The target is a bacterial helix-turn-helix conjugative transposon-like domain-containing protein.

Target sequence: MDENIYQIAEQIVQLHQKAYEVYLPLVEDVCSRIVSEDELSHLLDYLLDFACDEKILGLYKRVCRKYLDVYPGCIRDYFEAYREMWGEEDTYGENC

Starting nanobody, numbered sequentially along the chain: QVQLQESGGGLVQPGGSLRLSCAASGFTIRSSSMSWVRQAPGEGREWVSGITLVKGRTDYADSVKGRFTIARDNVKNTLYLLMDSLKSDDTAVYYCAKFRRPSILPDLEDIDSWGQGTQVTVSS

The predicted pose of the binder on its target:
């Protein structure tokens, strides 16, 4: 079930720029049609994992904007997950 | 402050059941991937089960699959492990764990917070 995603994740651990190149076409695909909430959440989980990277965060936001009116509960949960994982922590002030 | 407090352990006979609880504070349990990890006497820590953030997909170690159920209550901010058909090999300290990342792969290096553990002893 997760073999392609697992291999992509291993590549991402090695190369941040490679991650963007891998996920961009996946993001374009889910944004070109309406996918199930389950399929969407698989992609959002992986984008969230790398959302400290500004370009990946852009992809995450793009997917969230597309699906906010389709799965509003799901997307609100992902907004909260982002805040908890990467936060509004100010590197100057740290939200501890 | 992230805090995890396990409870519900105890002494049980083989074939018995227990329900472990992990009260979480300092974060929203729905927004983090969580797992149960156990450590038997004289052994290393073994990942038992995990549940992903948001949608709550679950996975289990082969040794417990079909006997254990991980669940969470987002209202009470609490993680559960329902253990059925307990065996002597299940004797261990059980820890609640919070992952740093969305993944719940059995990779203990991604755990950023641990509870204090609760003892489960299966013996006749």
């Amino acid at each position: 079930m997760d073999e392609n995603i697992y291999q992509i994740a291993e590549q991402i651990v090695q190369l941040h720029q490679k991650a963007y190149e891998v996920y961009l076409p996946l993001v374009e695909d889910v944004c070109s049609r309406i996918v199930s909430e389950d399929e969407l959440s698989h992609l959002l989980d992986y984008l969230l994992d790398f959302a400290c990277d500004e370009k990946i965060l852009g992809l995450y936001k793009r997917v969230c904007r597309k699906y906010l009116d389709v799965y509003p509960g799901c997307i609100r949960d992902y907004f909260e997950a982002y805040r908890e994982m990467w936060g509004e922590e100010d590197t100057y002030g740290e939200n501890c | 402050q992230v805090q995890l407090q396990e409870s519900g352990g105890g002494l049980v006979q083989p074939g018995g059941s227990l329900r472990l609880s992990c009260a979480a504070s300092g974060f929203t349990i729905r927004s983090s991937s969580m797992s149960w990890v156990r450590q038997a006497p004289g052994e290393g820590r073994e990942w038992v089960s995990g549940i992903t953030l948001v949608k709550g997909r679950t996975d289990y170690a082969d040794s417990v699959k079909g006997r254990f159920t991980i669940a969470r209550d987002n209202v009470k901010n609490t993680l559960y492990l329902l253990m059925d058909s307990l065996k002597s090999d299940d004797t261990a300290v059980y820890y609640c764990a919070k992952f740093r990342r969305p993944s719940i792969l059995p990779d203990l290096e991604d755990i950023d917070s641990w509870g204090q553990g609760t003892q489960v002893t299966v013996s006749s």

All structures and outcomes here are computed predictions, and none has been confirmed by experiment.

## Trial 1: V54Y

What happens when the binder's Val54, in CDR2, becomes a larger, aromatic tyrosine? The starting design has no reliable pose on the target, so its contacts are unknown.

Prediction: The variant ranks lower than the start. Its pose is also uncertain, which leaves the drop unexplained.

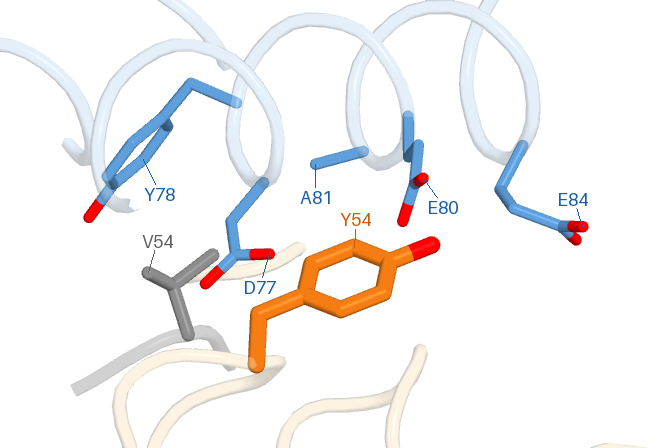
V54Y near target Asp77, Tyr78 and Ala81, with the old side chain gray, the new one orange and target residues blue. Only one of the repeated predictions is pictured each time, with dashes for its possible hydrogen bonds; only those that persist from model to model count as bonds in the text.

## Trial 2: R100M

Can uncharged methionine stand in for the binder's Arg100, in CDR3?

Prediction: It underperforms the start in silico, with no dependable pose. The target is rich in acidic residues, so losing a positive charge may be the cost.

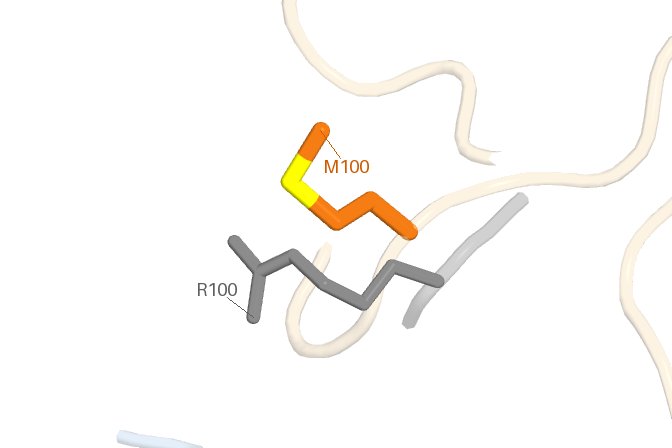
R100M, with no target residue close enough to draw.

## Trial 3: L53T

How does the binder fare with a small, polar threonine replacing Leu53 in CDR2?

Prediction: Threonine ranks lower than the starting leucine. It offers less hydrophobic surface, but the placement is too uncertain to identify a lost contact.

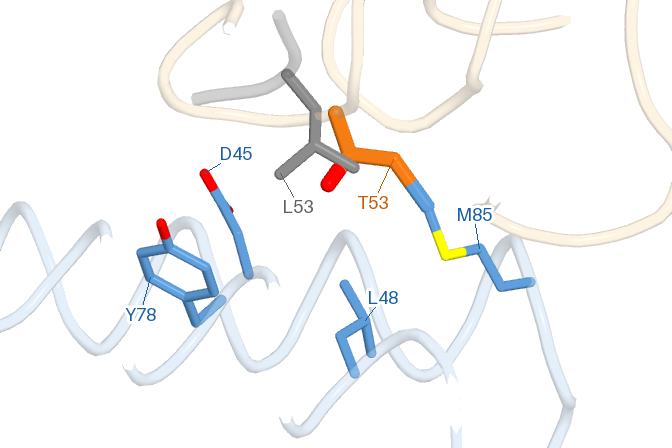
L53T with target Asp45, Leu48, Tyr78 and Met85.

## Trial 4: R57I

What if Arg57, in the binder's CDR2, becomes a branched, nonpolar isoleucine?

Prediction: This design ranks below the start and remains without a clear pose. Arginine's charge or its hydrogen bond donors may be missed.

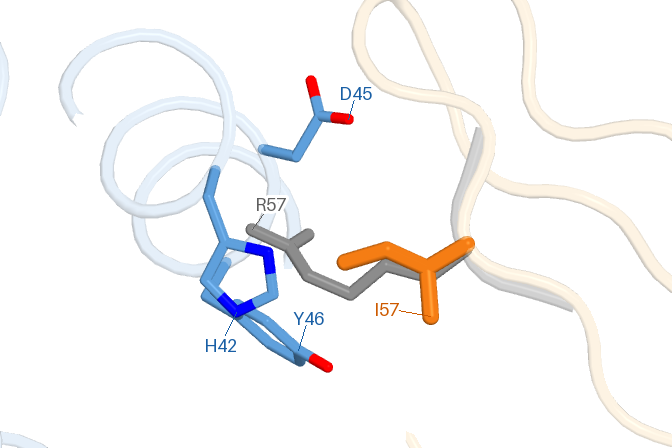
R57I with target His42, Asp45 and Tyr46.

## Trial 5: S31G

What follows when glycine replaces the binder's Ser31, removing a side chain from CDR1?

Prediction: Glycine underperforms the starting serine in silico. A looser loop is one possible cause, though there are no trustworthy contacts to check.

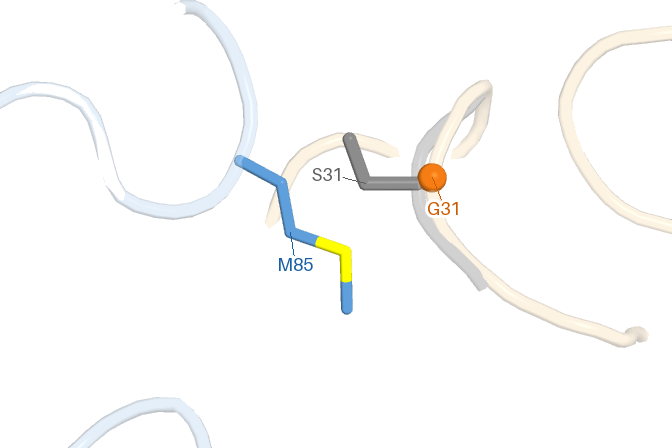
S31G with target Met85.

## Trial 6: R100G

How does the binder respond when Arg100 in CDR3 is cut back to glycine?

Prediction: It ranks lower than the start, and the pose stays unresolved. As with methionine, the lost charge could matter.

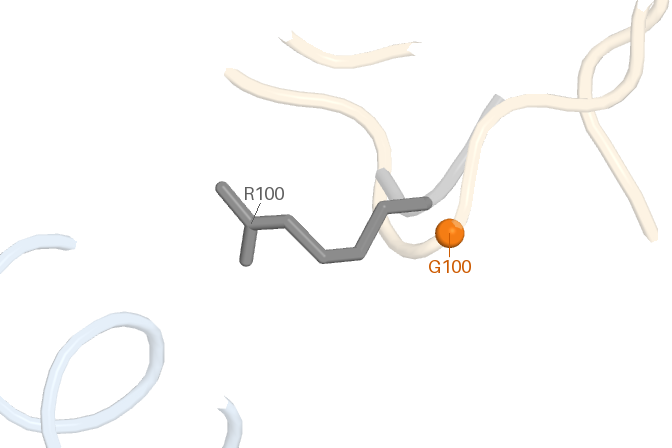
R100G, with no target residue near enough to show.

## Trial 7: S31W

What does a bulky tryptophan do in place of Ser31 in the binder's CDR1?

Prediction: The variant ranks about level with the start and is not kept. Neither has a reliable pose, so the tie says little about the space at this position.

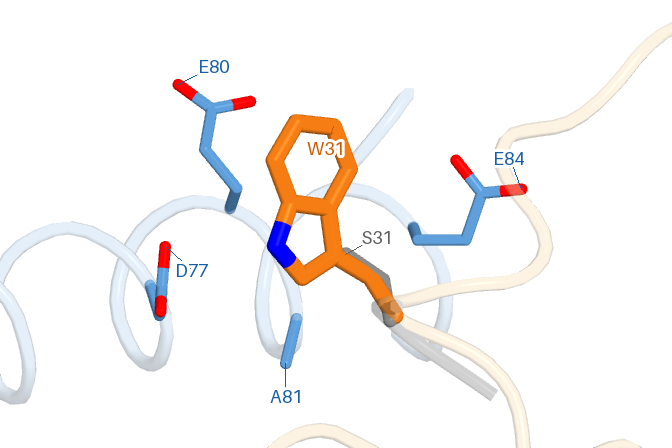
S31W with target Asp77, Glu80, Ala81 and Glu84.

## Trial 8: R100V

Does a compact, hydrophobic valine suit the binder's CDR3 in place of Arg100?

Prediction: Valine underperforms the start in silico, again without a settled pose. Three differently shaped neutral residues all rank lower here, which suggests that arginine's charge is useful.

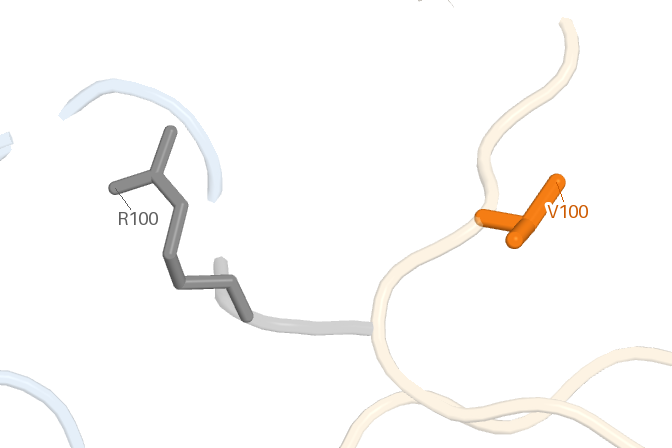
R100V, with no target residue within drawing range.

## Trial 9: R30K

What changes when lysine replaces the binder's Arg30 in CDR1, keeping the positive charge? Arginine's contacts are unknown.

Prediction: The variant ranks far higher than the start and becomes the best design so far. A credible pose appears, in which Lys30 rests against target Asp77 and forms a salt bridge with it. Since the charge is unchanged, lysine's shorter reach and compact tip probably fit better than arginine's broad guanidinium group. R30K is carried forward.

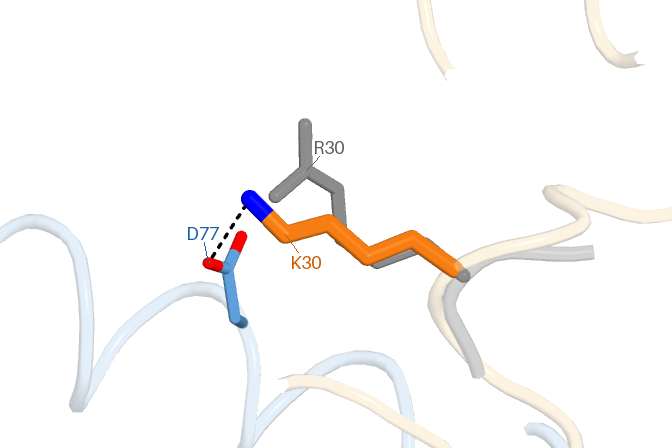
R30K with target Asp77.

## Trial 10: P102H

Can histidine take over from the binder's Pro102? This CDR3 proline sits against target Asp45, Leu48, Asp49 and Met85.

Prediction: Histidine ranks far below the best design so far, and the pose becomes unreliable. Proline likely supplies both a snug nonpolar ring and a rigid bend in the loop.

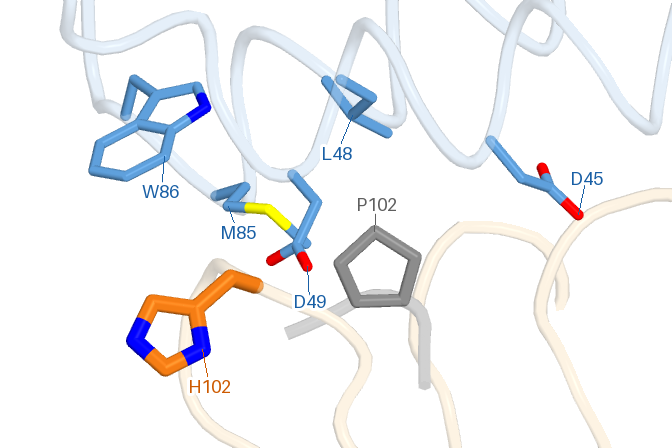
P102H with target Asp45, Leu48, Asp49, Met85 and Trp86.

## Trial 11: S31T

What does an extra methyl group do when threonine replaces the binder's Ser31, which touches target Glu84?

Prediction: Threonine underperforms the best design so far in silico. It contacts target Glu80 and Ala81 instead. Elsewhere, binder Arg101 gains packing against target Asp49, while binder Lys55 loses its salt bridge to target Glu37. The branched side chain may shift the whole binder a little.

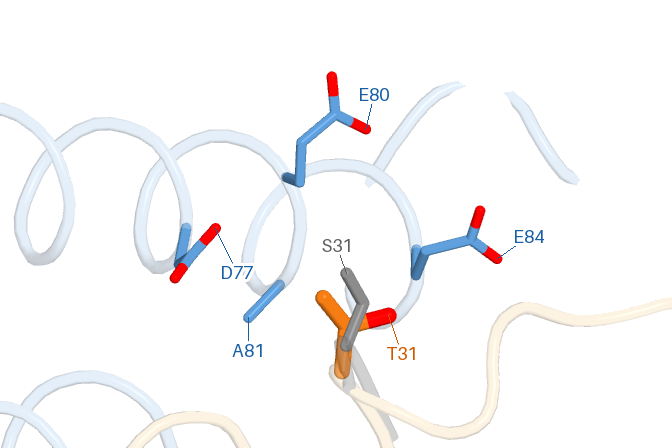
S31T with target Asp77, Glu80, Ala81 and Glu84.

## Trial 12: S31E

What if the binder's Ser31, lying against target Glu84, becomes glutamate?

Prediction: The design ranks far lower than the best so far and can no longer be placed reliably. Repulsion from target Glu84 and nearby Glu80 is a plausible cause.

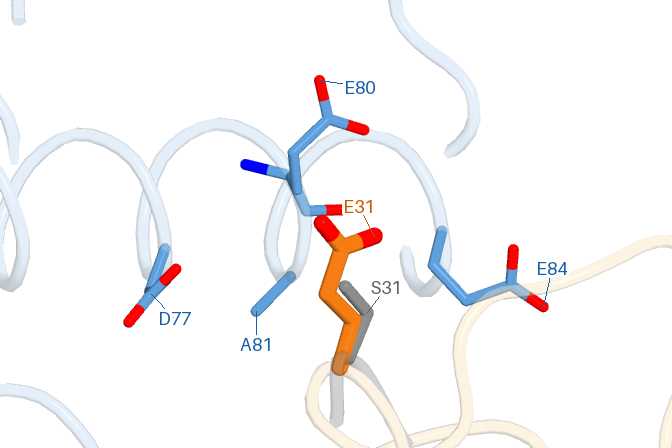
S31E with target Asp77, Glu80, Ala81 and Glu84.

## Trial 13: R101S

How does serine compare with the binder's Arg101, a CDR3 residue that forms a salt bridge with target Asp49?

Prediction: The variant ranks lower than the best design so far. Ser101 still reaches Asp49 through a hydrogen bond, but a neutral hydroxyl probably cannot match the attraction between opposite charges.

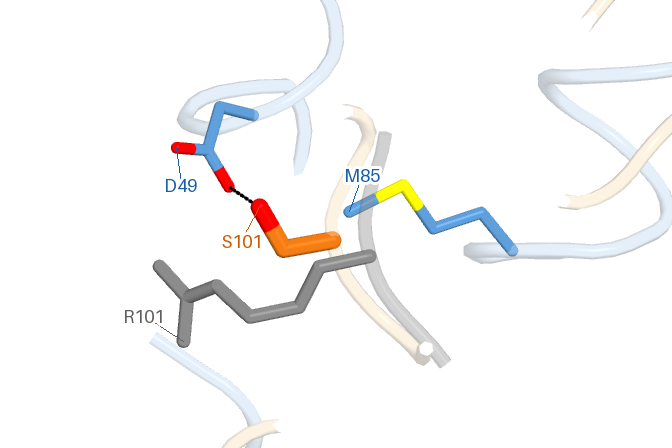
R101S with target Asp49 and Met85.

## Trial 14: K55L

What happens when leucine replaces Lys55 in the binder's CDR2? The lysine forms a salt bridge with target Glu37 and touches target Ser41.

Prediction: The ranking is essentially unchanged, and the best design so far keeps lysine. Leu55 lies against both target residues, and binder Leu53 gains contact with target Tyr78. Binder Arg57, however, loses hydrogen bonds to the target's His42 and Asp38 backbone. The new packing may roughly offset the lost polar contacts.

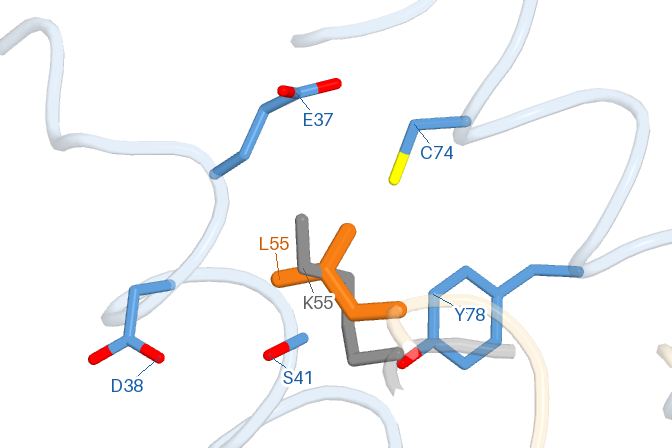
K55L with target Glu37, Asp38, Ser41, Cys74 and Tyr78.

## Trial 15: K30Y

Can tyrosine serve in place of the binder's Lys30, the salt bridge partner of target Asp77?

Prediction: In silico, tyrosine underperforms the best design so far by a wide margin, leaving no dependable pose. Its neutral ring cannot form the bridge and may be too broad for the site.

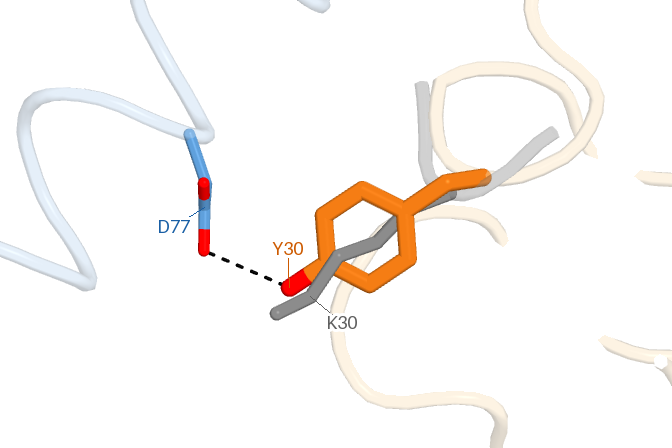
K30Y with target Asp77.

## Trial 16: K30A

What if the binder's Lys30, which reaches to target Asp77, is shortened to alanine?

Prediction: Alanine ranks far lower than the best design so far, and the pose is uncertain. So small a residue is unlikely to clash, which suggests that the contact with Asp77 itself matters.

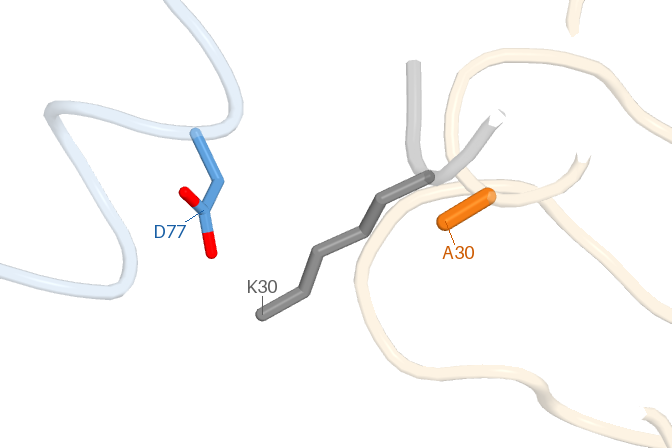
K30A with target Asp77.

## Trial 17: L53F

How does phenylalanine fare in place of the binder's Leu53, which makes a hydrophobic contact with target Leu48?

Prediction: The variant falls far below the best design so far and has no clear placement. Threonine also ranks lower in the starting design, so this site may need a nonpolar side chain of about leucine's size.

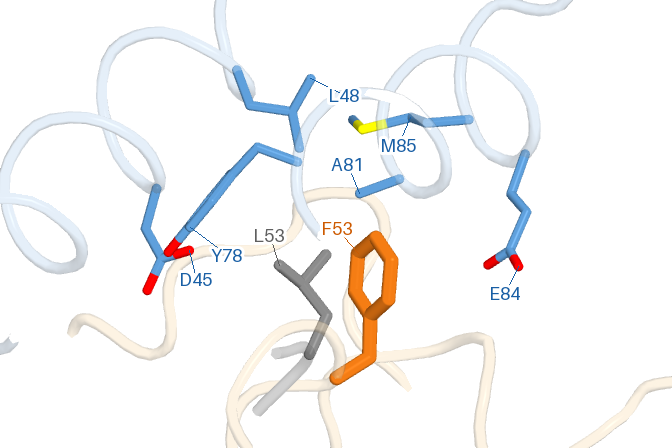
L53F with target Leu48, Tyr78, Ala81 and Met85 among its neighbors.

## Trial 18: K30H

Can histidine fill the role of the binder's Lys30, which packs against target Asp77 and pairs with its charge?

Prediction: Histidine ranks lower than the best design so far, though by less than tyrosine or alanine. His30 touches Asp77 and hydrogen bonds to it, while binder Pro102 loses contact with target Asp45. The hydrogen bond seems to replace the salt bridge only in part.

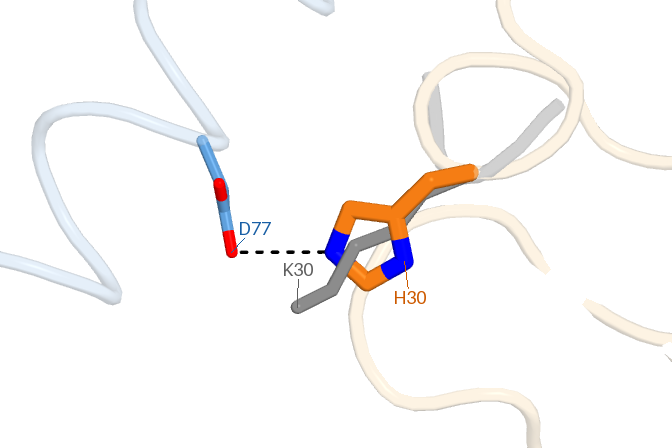
K30H with target Asp77.

## Trial 19: K55Y

What does tyrosine do in place of the binder's Lys55, which bridges to target Glu37 and touches target Ser41?

Prediction: Tyrosine outperforms the best design so far in silico, and the substitution is kept. Tyr55 lies across target Glu37, Asp38 and Ser41. Binder Thr28 gains a hydrogen bond to target Glu84, and binder Ser31 and Leu53 gain contacts with target Ala81 and Tyr78, respectively. The ring may cover this helix better than lysine or leucine, helping the rest of the binder settle.

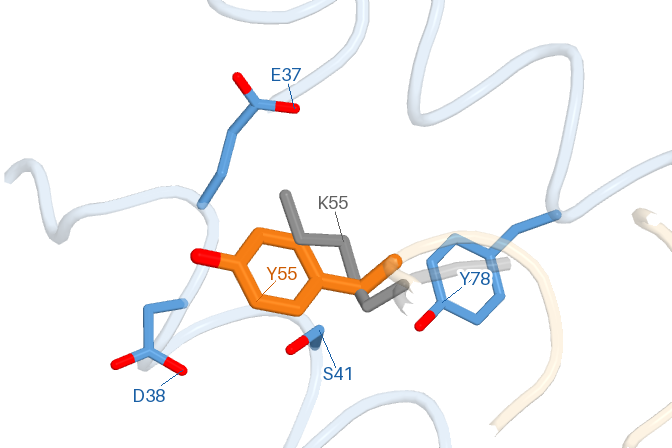
K55Y with target Glu37, Asp38, Ser41 and Tyr78.

## The final design

The best design overall is R30K+K55Y. It ranks far higher than the start, and its interface is predicted with moderate confidence.

Final sequence: QVQLQESGGGLVQPGGSLRLSCAASGFTIKSSSMSWVRQAPGEGREWVSGITLVYGRTDYADSVKGRFTIARDNVKNTLYLLMDSLKSDDTAVYYCAKFRRPSILPDLEDIDSWGQGTQVTVSS

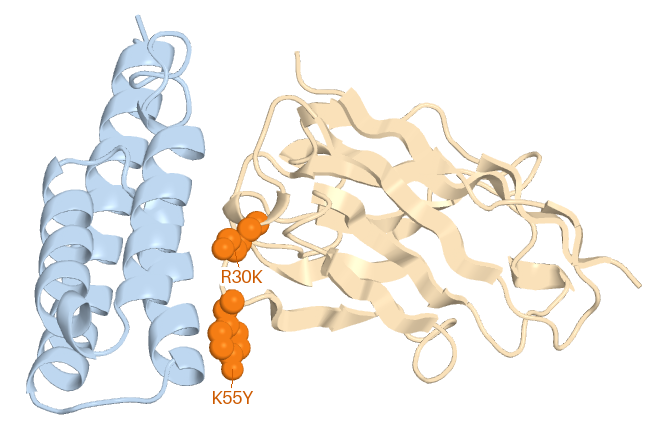
The final complex, with the target pale blue, the binder pale orange and the R30K+K55Y side chains as orange spheres.

## What this target wants from a binder

On this acidic, mostly helical surface, the predictions favor precisely placed positive charges: lysine at binder position 30 facing target Asp77, and arginine at 101 facing target Asp49. They also favor keeping binder Arg57, which in the final model forms a salt bridge with target Asp38 and hydrogen bonds to target Ser41 and His42. Binder Arg100 is preferred in the starting design, although no contact explains why.

For packing, the predictions favor binder Leu53 against target Leu48 and Tyr78, binder Pro102 against target Leu48 and Met85, and tyrosine at binder position 55, where a charge appears dispensable. Modest side chains complete the modelled interface, with binder Val54 against target Asp77 and Tyr78, and binder Thr28 and Ser31 beside target Glu84.

The predictions weigh most heavily against glutamate at binder position 31, larger aromatic rings at 53 and 102, and arginine, tyrosine or alanine at 30, where shape seems to matter along with charge.